Side-chain edits to a nanobody against divK

A serine near the end of a helix sat in the middle of the site on this target, the polar-differentiation response regulator divK from Sphingobacterium, with a short loop, a strand and a second helix nearby.

Target: MNKKIFICEDNIHVLNAIMDVLSVTGAELIAELDSTRALERMLTIRPDVLICDIEMPIVSGSELIRLIRKSEILNNVFVLGISASHNGKEASMLAGANAFIEKPFDICDFMAALPF

Starting nanobody: QVQLVETGGGLVQAGGSLRLSCAASGNISSIKSMGWFRQAPGKQRELVAAILDSGRTYYADSVKGRFTISRDNTKGSVYLQMNSLKPEDTAVYYCAARPVISPAIHTVYWGRGTQVTVSS

This is the structural model for those sequences.
């Protein structure tokens, strides 16, 4: 019924901005500040969409995307990468992201990029 | 918990107007967004219009210029003024509200829906 969007972002202010923009979608929104816990949570939650900041400590967004693409369970999740940099875009797309949004963003950017 | 009650649906001829109302009750102390979605038979539910706590609004391209969402800050109500209605606007319209409950999980509460039928 409701689509599930999992958002992995280590900066609480950026995370809150993403949650605010996504609030119009009707999707259930699940937030994660700690990228090292993201994969295990997604295996349980099985979200329809991952929104992933690329620049994160310990487990980068690119690494998380690669892990998801290797997963039998999660390899078809729609992945939207977010970064302030051109290098982040390249890294995310090479890792297997479906789409990319450059910071700063707005409601229209997300509505155009989401698969629903 | 939030409960949502829609009113104002009905049958109208093409070119006509309807005004939908949605009253929220229960634990409504902080609502991040309210909005209207619609679902026609055999189709997925789609966003029609939304209004955020900041007052920022969003409209689907198919309704821009014809529909207006508004919110009564004093009553916790949201409204959808639908003008220049077309047969393709025929659907069940659902009110939705997203309260701020938990930093970890943001869910959406849905009304039961109200039927809007636009005849040619």
């Amino acid at each position: 019924m409701n689509k599930k969007i999992f958002i992995c972002e280590d900066n609480i202010h950026v995370l809150n901005a993403i949650m605010d923009v996504l609030s119009v979608t009707g999707a259930e929104l699940i937030a994660e500040l700690d990228s090292t816990r993201a994969l295990e949570r997604m295996l349980t939650i099985r979200p329809d969409v991952l929104i992933c900041d690329i620049e994160m400590p310990i487990v980068s967004g690119s690494e998380l995307i690669r892990l998801i693409r290797k997963s039998e369970i999660l390899n078809n999740v729609f992945v939207l990468g977010i970064s302030a940099s051109h290098n982040g875009k390249e890294a995310s797309m090479l890792a297997g992201a479906n789409a990319f949004i450059e910071k700063p963003f707005d409601i229209c950017d997300f509505m155009a990029a989401l698969p629903f | 918990q939030v409960q949502l009650v829609e009113t104002g649906g009905g049958l109208v001829q093409a070119g006509g107007s309807l005004r939908l109302s949605c009253a929220a009750s229960g634990n409504i102390s902080s609502i991040k967004s309210m909005g209207w979605f619609r679902q026609a038979p055999g189709k997925q539910r789609e966003l029609v219009a939304a209004i955020l706590d900041s007052g920022r609004t969003y409209y689907a391209d198919s309704v821009k210029g014809r529909f207006t969402i508004s919110r009564d800050n004093t009553k916790g109500s949201v409204y959808l003024q639908m003008n220049s209605l077309k047969p393709e606007d025929t659907a069940v319209y659902y009110c939705a509200a997203r309260p701020v409950i938990s930093p970890a999980i943001h869910t959406v509460y849905w009304g039961r829906g109200t039927q809007v039928t636009v005849s040619s």

Residues are numbered sequentially along each chain, not by an antibody scheme. All structures and outcomes came from computation, and none was measured in an assay.

The nanobody's CDR1 met that serine, Ser23, and CDR3 paired with the strand at target Leu29 and Ala31. CDR2 and the framework covered target Val24 to Gly26, Ile107 and Met111. Each candidate was compared with the template, the best design up to that point. Edited positions always belong to the nanobody.

With Asp53Ala/Ala104Leu, predicted affinity was higher. Position 53 in CDR2 had no steady contact either way. In CDR3, Leu104 kept the backbone hydrogen bond to target Ala31 and added nonpolar packing on Ala31 and Leu33, while nanobody Thr107 gained a hydrogen bond to target Glu28. Neither edit could be credited alone, and both entered the template.

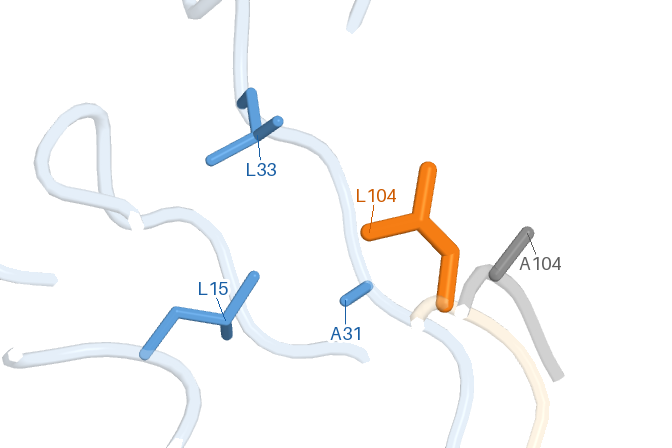
Ala104Leu beside target Leu15, Ala31 and Leu33, with the old side chain gray, the new one orange and target residues blue. Only one of the repeated predictions is pictured each time, with dashes for its possible hydrogen bonds; the text goes by what most predictions agree on, which may be fewer bonds.

Ser33Glu was predicted to bind far more weakly. The CDR1 serine had hydrogen-bonded to the backbone of target Ser23, whereas the glutamate variant could not be placed reliably. A longer, acidic side chain probably fitted poorly against the helix, near target Asp20.

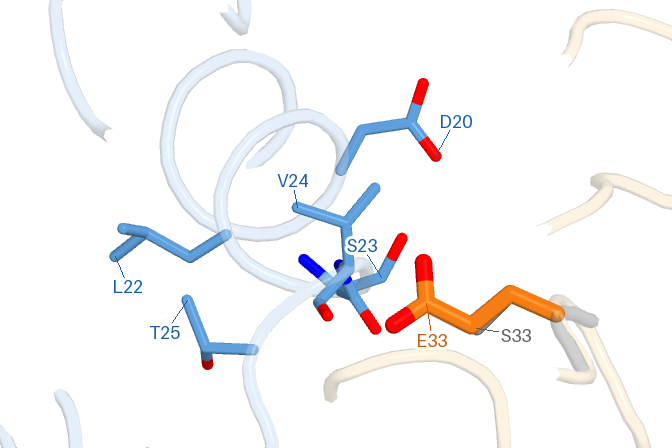
Ser33Glu, overlaid on the template pose, near target Asp20 and Ser23.

Leu52Ile/Tyr58Asn greatly reduced predicted binding and left the pose uncertain. In CDR2, Leu52 had rested on target Val24 and Ile107, and Tyr58 on Ile107 and Met111. Altered branching and a small amide in place of a ring may have covered this hydrophobic patch less well.

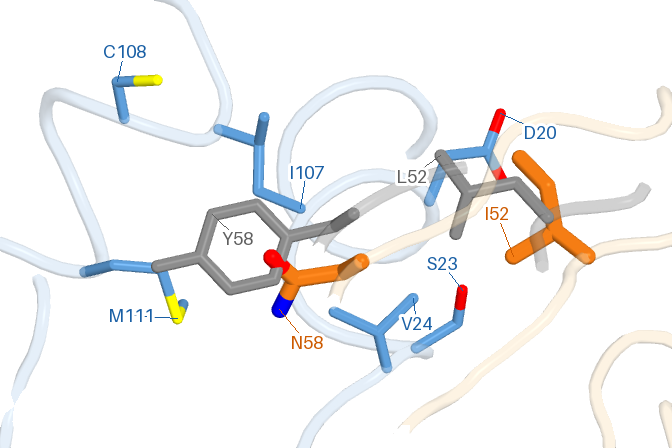
Leu52Ile/Tyr58Asn with target Val24, Ile107 and Met111.

For Leu52Ala/Leu104Val/His106Asn, predicted affinity was much lower, and no dependable complex emerged. All three edits shortened side chains that touched the target, including CDR3 His106, which had lain on target Met19 and Leu29. Lost packing was a plausible cause, though it could not be assigned to one position.

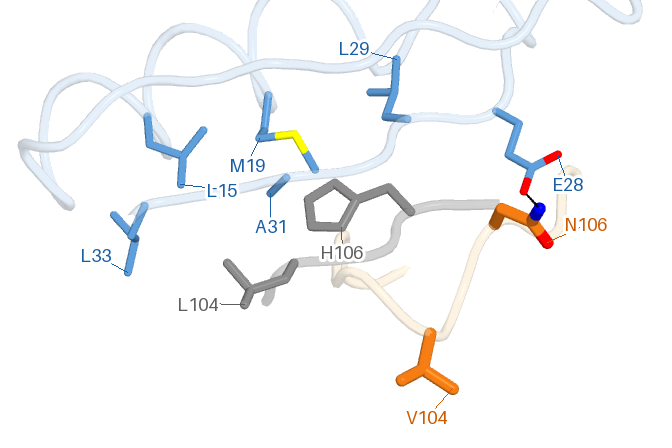
Leu104Val and His106Asn with target Met19, Leu29, Ala31 and Leu33.

The Ser33Gly/Leu104Phe/Val108Leu candidate was predicted to bind far worse. Glycine removed the hydroxyl facing target Ser23, phenylalanine added bulk by Ala31, and leucine enlarged a CDR3 residue that had only grazed Gly26. Without a trustworthy pose, these effects could not be separated.

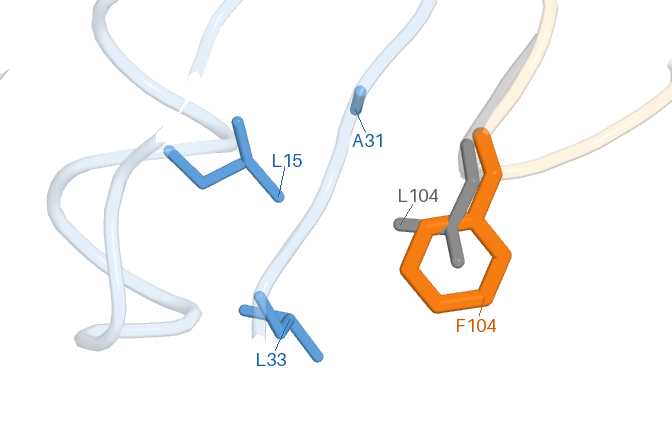
Leu104Phe near target Leu15, Ala31 and Leu33.

Ser33Ala improved predicted binding. Alanine traded the hydrogen bond for packing against target Ser23, and nanobody Arg98 gained a hydrogen bond to target Thr25, although nanobody Leu52 and Leu104 lost some packing. A methyl group apparently suited this close approach better than a hydroxyl, and the edit was carried forward.

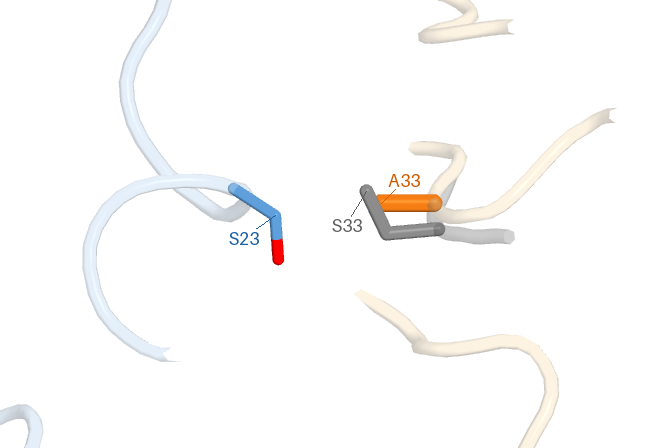
Ser33Ala beside target Ser23.

Predicted affinity fell sharply with Ala50Leu/Tyr58Trp. CDR2 Ala50 had sat directly on target Val24, and Tyr58 on Ile107 and Met111. Both replacements were hydrophobic but larger, so crowding may explain why no convincing pose was found.

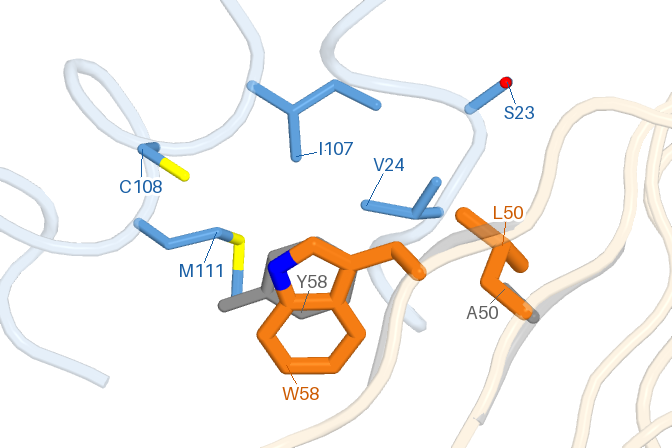
Ala50Leu/Tyr58Trp, superimposed on the template pose, near target Val24, Ile107 and Met111.

Ile105Pro/Thr107Tyr was also predicted to bind much more weakly, with no settled pose. In CDR3, Ile105 had brushed target Leu29 and Ile30, and Thr107 had hydrogen-bonded to Glu28. Proline might have distorted the adjacent backbone pairing, or tyrosine might have been too long to replace the threonine.

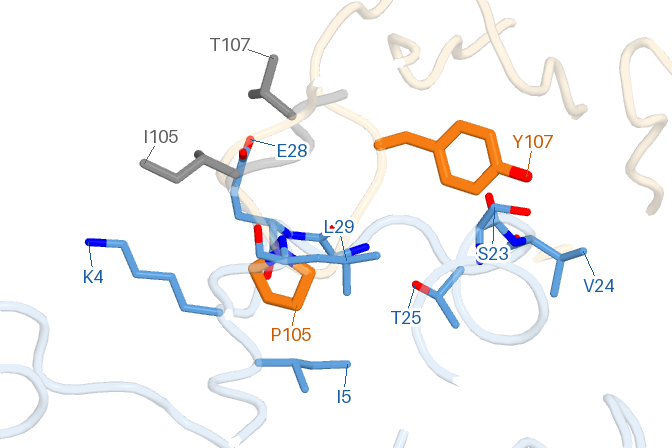
Ile105Pro/Thr107Tyr, placed on the template pose, near target Glu28 and Leu29.

Arg98Glu/Leu104Ala lowered predicted affinity greatly and gave no reliable complex. CDR3 Arg98 had hydrogen-bonded to the backbone of target Ser23, Thr25 and Ala27, and glutamate cannot donate such bonds to carbonyl oxygens. Since the starting design had accommodated Ala104, the loss of arginine was the likelier cause.

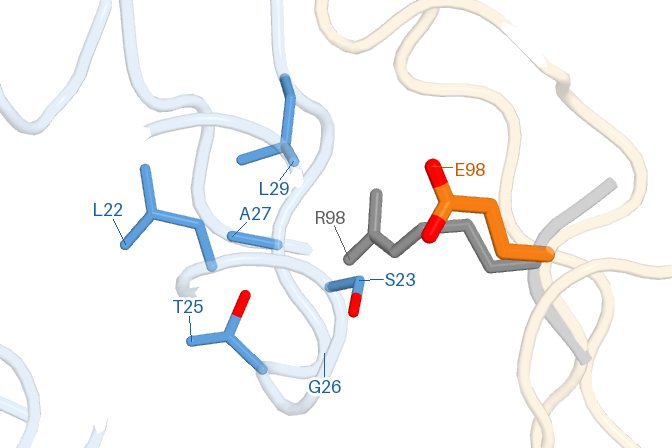
Arg98Glu, overlaid on the template pose, near target Ser23, Thr25 and Ala27.

With Leu52Phe/Arg98Ile, predicted binding was severely reduced and the pose was unresolved. Leu52 by now only skimmed target Asp20, Ser23 and Val24, and a ring there may have crowded the helix. Isoleucine at 98 offered a nonpolar surface but none of arginine's hydrogen bonds.

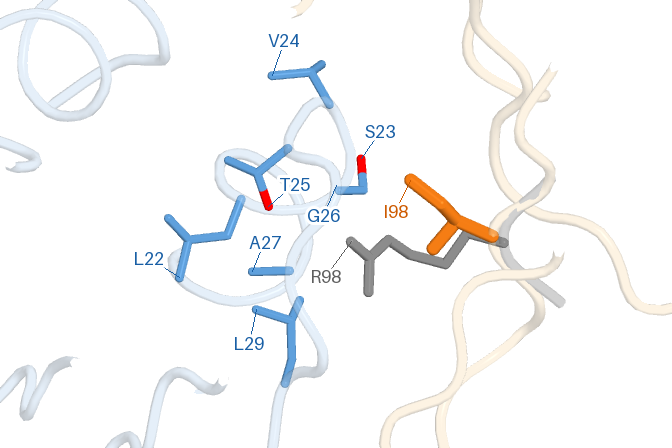
Arg98Ile, set on the template pose, near target Ser23, Thr25, Ala27 and Leu29.

The Arg56Asn/Pro103Tyr/Ile105Gly candidate was predicted to bind much worse. CDR2 Arg56 had leaned on target Ile107, while Pro103 and Ile105 had made only light contacts. Replacing proline and introducing glycine could have loosened CDR3, but no firm pose was available to show this.

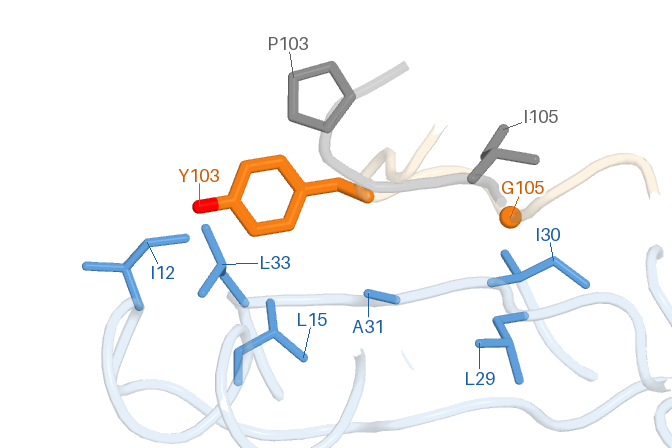
Pro103Tyr and Ile105Gly, superimposed on the template pose, near target Ile12, Leu15 and Ile30.

For Ile105Asp alone, predicted affinity was far lower, and the nanobody could not be docked with confidence. The isoleucine's faint contacts with target Leu29 and Ile30 did not explain so large a loss. Possibly aspartate, a poor strand former, disturbed the pairing or was repelled by target Glu28.

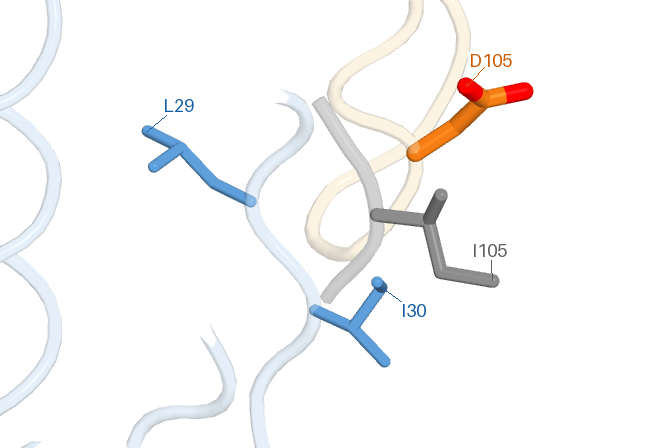
Ile105Asp, placed on the template pose, beside target Leu29 and Ile30.

Arg56Met/Arg98Val/Thr107Lys brought a large drop in predicted binding, with no credible pose. Methionine could in principle still pack on target Ile107, and lysine could pair with Glu28. Valine, however, could not reproduce the bonds from Arg98 to the target backbone, which may have outweighed either.

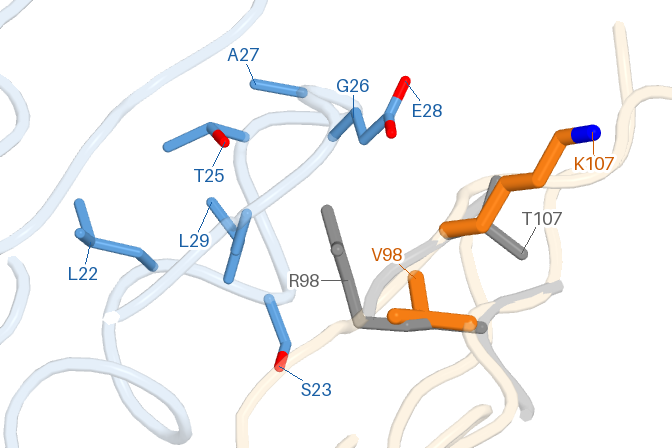
Arg98Val and Thr107Lys with target Ser23, Thr25, Ala27 and Glu28.

Tyr58Gln was predicted to bind more weakly. Glutamine still reached target Ile107 but no longer Met111, and framework Leu47 of the nanobody lost its contact with target Val24. The aromatic ring thus seemed to span the hydrophobic patch better than a flexible amide.

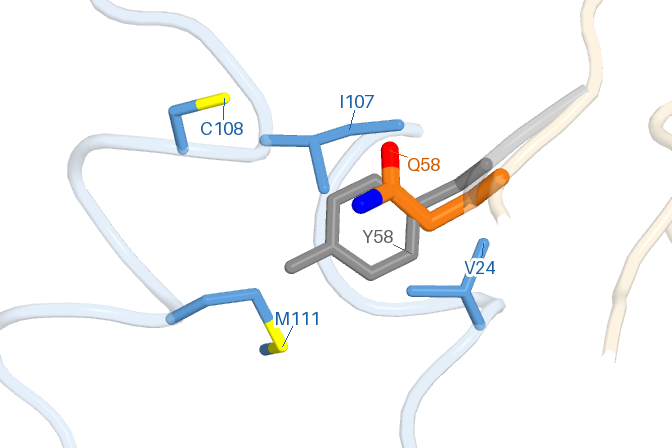
Tyr58Gln with target Val24, Ile107 and Met111.

Predicted affinity was much lower for Lys32Asn/Arg98Phe, whose placement was uncertain. Asparagine removed the CDR1 charge that had formed a salt bridge with target Asp20, and phenylalanine removed the hydrogen-bond donors facing the end of the helix. Either loss could have contributed.

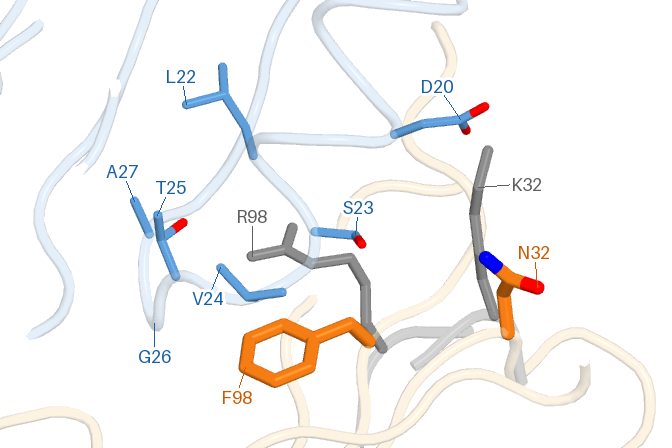
Lys32Asn/Arg98Phe, overlaid on the template pose, near target Asp20, Ser23 and Thr25.

Ala33His/Pro103Leu was predicted to bind far worse. His33 still touched target Ser23, and Leu103 only grazed Ile12, Asn16 and Met19. Nanobody Leu104 regained target Leu33, but nanobody Lys32, Arg56 and Tyr58 lost their packing on target Asp20, Ile107 and Met111, respectively. The larger histidine may have nudged CDR1 and CDR2 away.

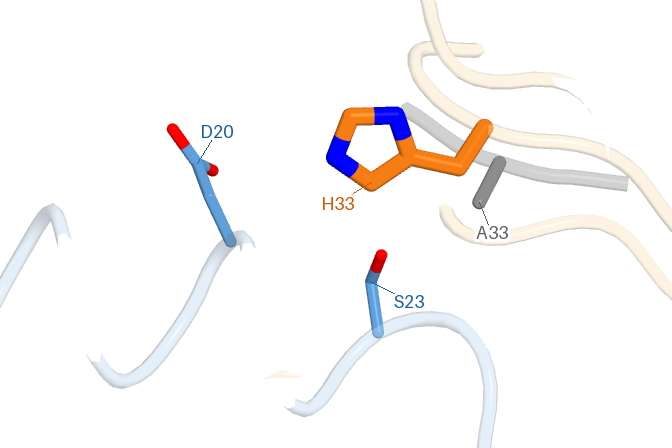
Ala33His beside target Asp20 and Ser23.

With Ala33Asn/Arg98Asn/His106Asn, predicted binding was greatly reduced and no clear pose remained. Asparagine can donate hydrogen bonds, but it was probably too short to stand in for Arg98. It also added polar bulk against target Ser23 and offered less surface to Met19 and Leu29.

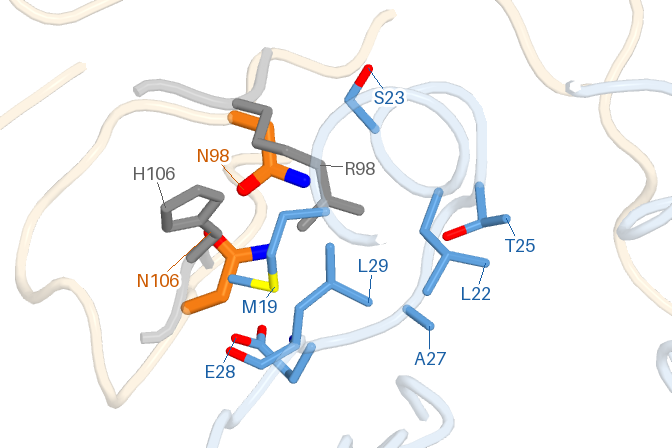
Arg98Asn and His106Asn, set on the template pose, near target Met19, Ser23, Ala27 and Leu29.

Pro99Arg/Val100Pro/Leu104Ala was predicted to bind more tightly. Positions 99 and 100 in CDR3 made no steady contact before or after, and Ala104 kept the backbone bond to target Ala31 without leucine's packing. Nanobody Ile105 gained contact with target Glu28, while Lys32 lost its salt bridge to Asp20. These contacts did not clearly explain the gain, though shifting the proline may have reshaped the loop. All three edits were kept.

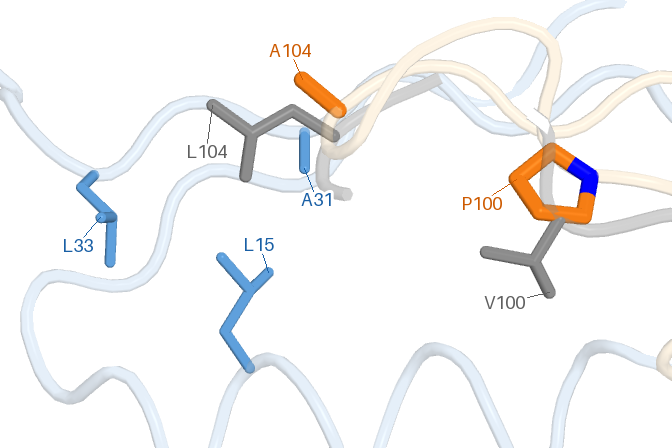
Val100Pro and Leu104Ala with target Leu15, Ala31 and Leu33.

This last candidate was the best overall, with a confidently modelled interface and far higher predicted affinity than the start. It carried Ser33Ala/Asp53Ala/Pro99Arg/Val100Pro, position 104 having returned to alanine.

Final nanobody: QVQLVETGGGLVQAGGSLRLSCAASGNISSIKAMGWFRQAPGKQRELVAAILASGRTYYADSVKGRFTISRDNTKGSVYLQMNSLKPEDTAVYYCAARRPISPAIHTVYWGRGTQVTVSS

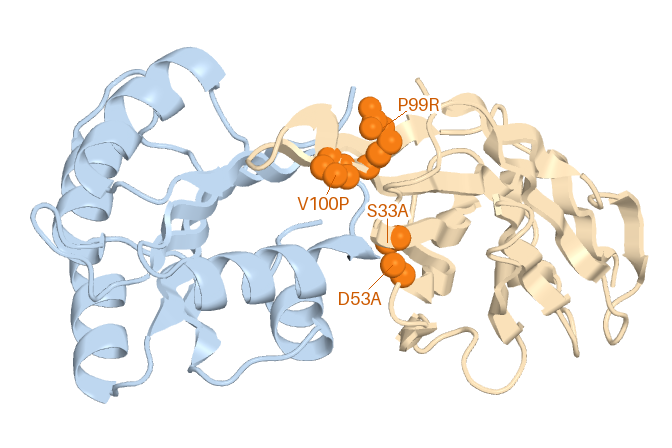
The final complex, with the target pale blue, the nanobody pale orange and side chains that differ from the start as orange spheres.

The predictions favored a binder with a small side chain at 33 against target Ser23, where alanine outdid serine and glutamate fared badly. They also favored keeping Arg98, a long hydrogen-bond donor reaching the backbone of target Ser23, Thr25 and Ala27. Every candidate lacking it was predicted to bind far worse, although each carried other edits too.

On the hydrophobic patch, the preferred design set Tyr58 over target Ile107 and Met111, with Ala50 and Leu47 on Val24 and Arg56 bridging to target Asp106. Framework Phe37 and Trp110 covered target Gly26. Along the strand, the backbones of Ala104 and His106 paired with target Ala31 and Leu29, with the hydrophobic Ile105 between them, whereas a large side chain at 104 and the salt bridge from Lys32 appeared dispensable. The predictions argued against acidic residues at 33 or 105 and an amide at 58 and, less directly, against added bulk at 33 or 50 and any replacement of Arg98.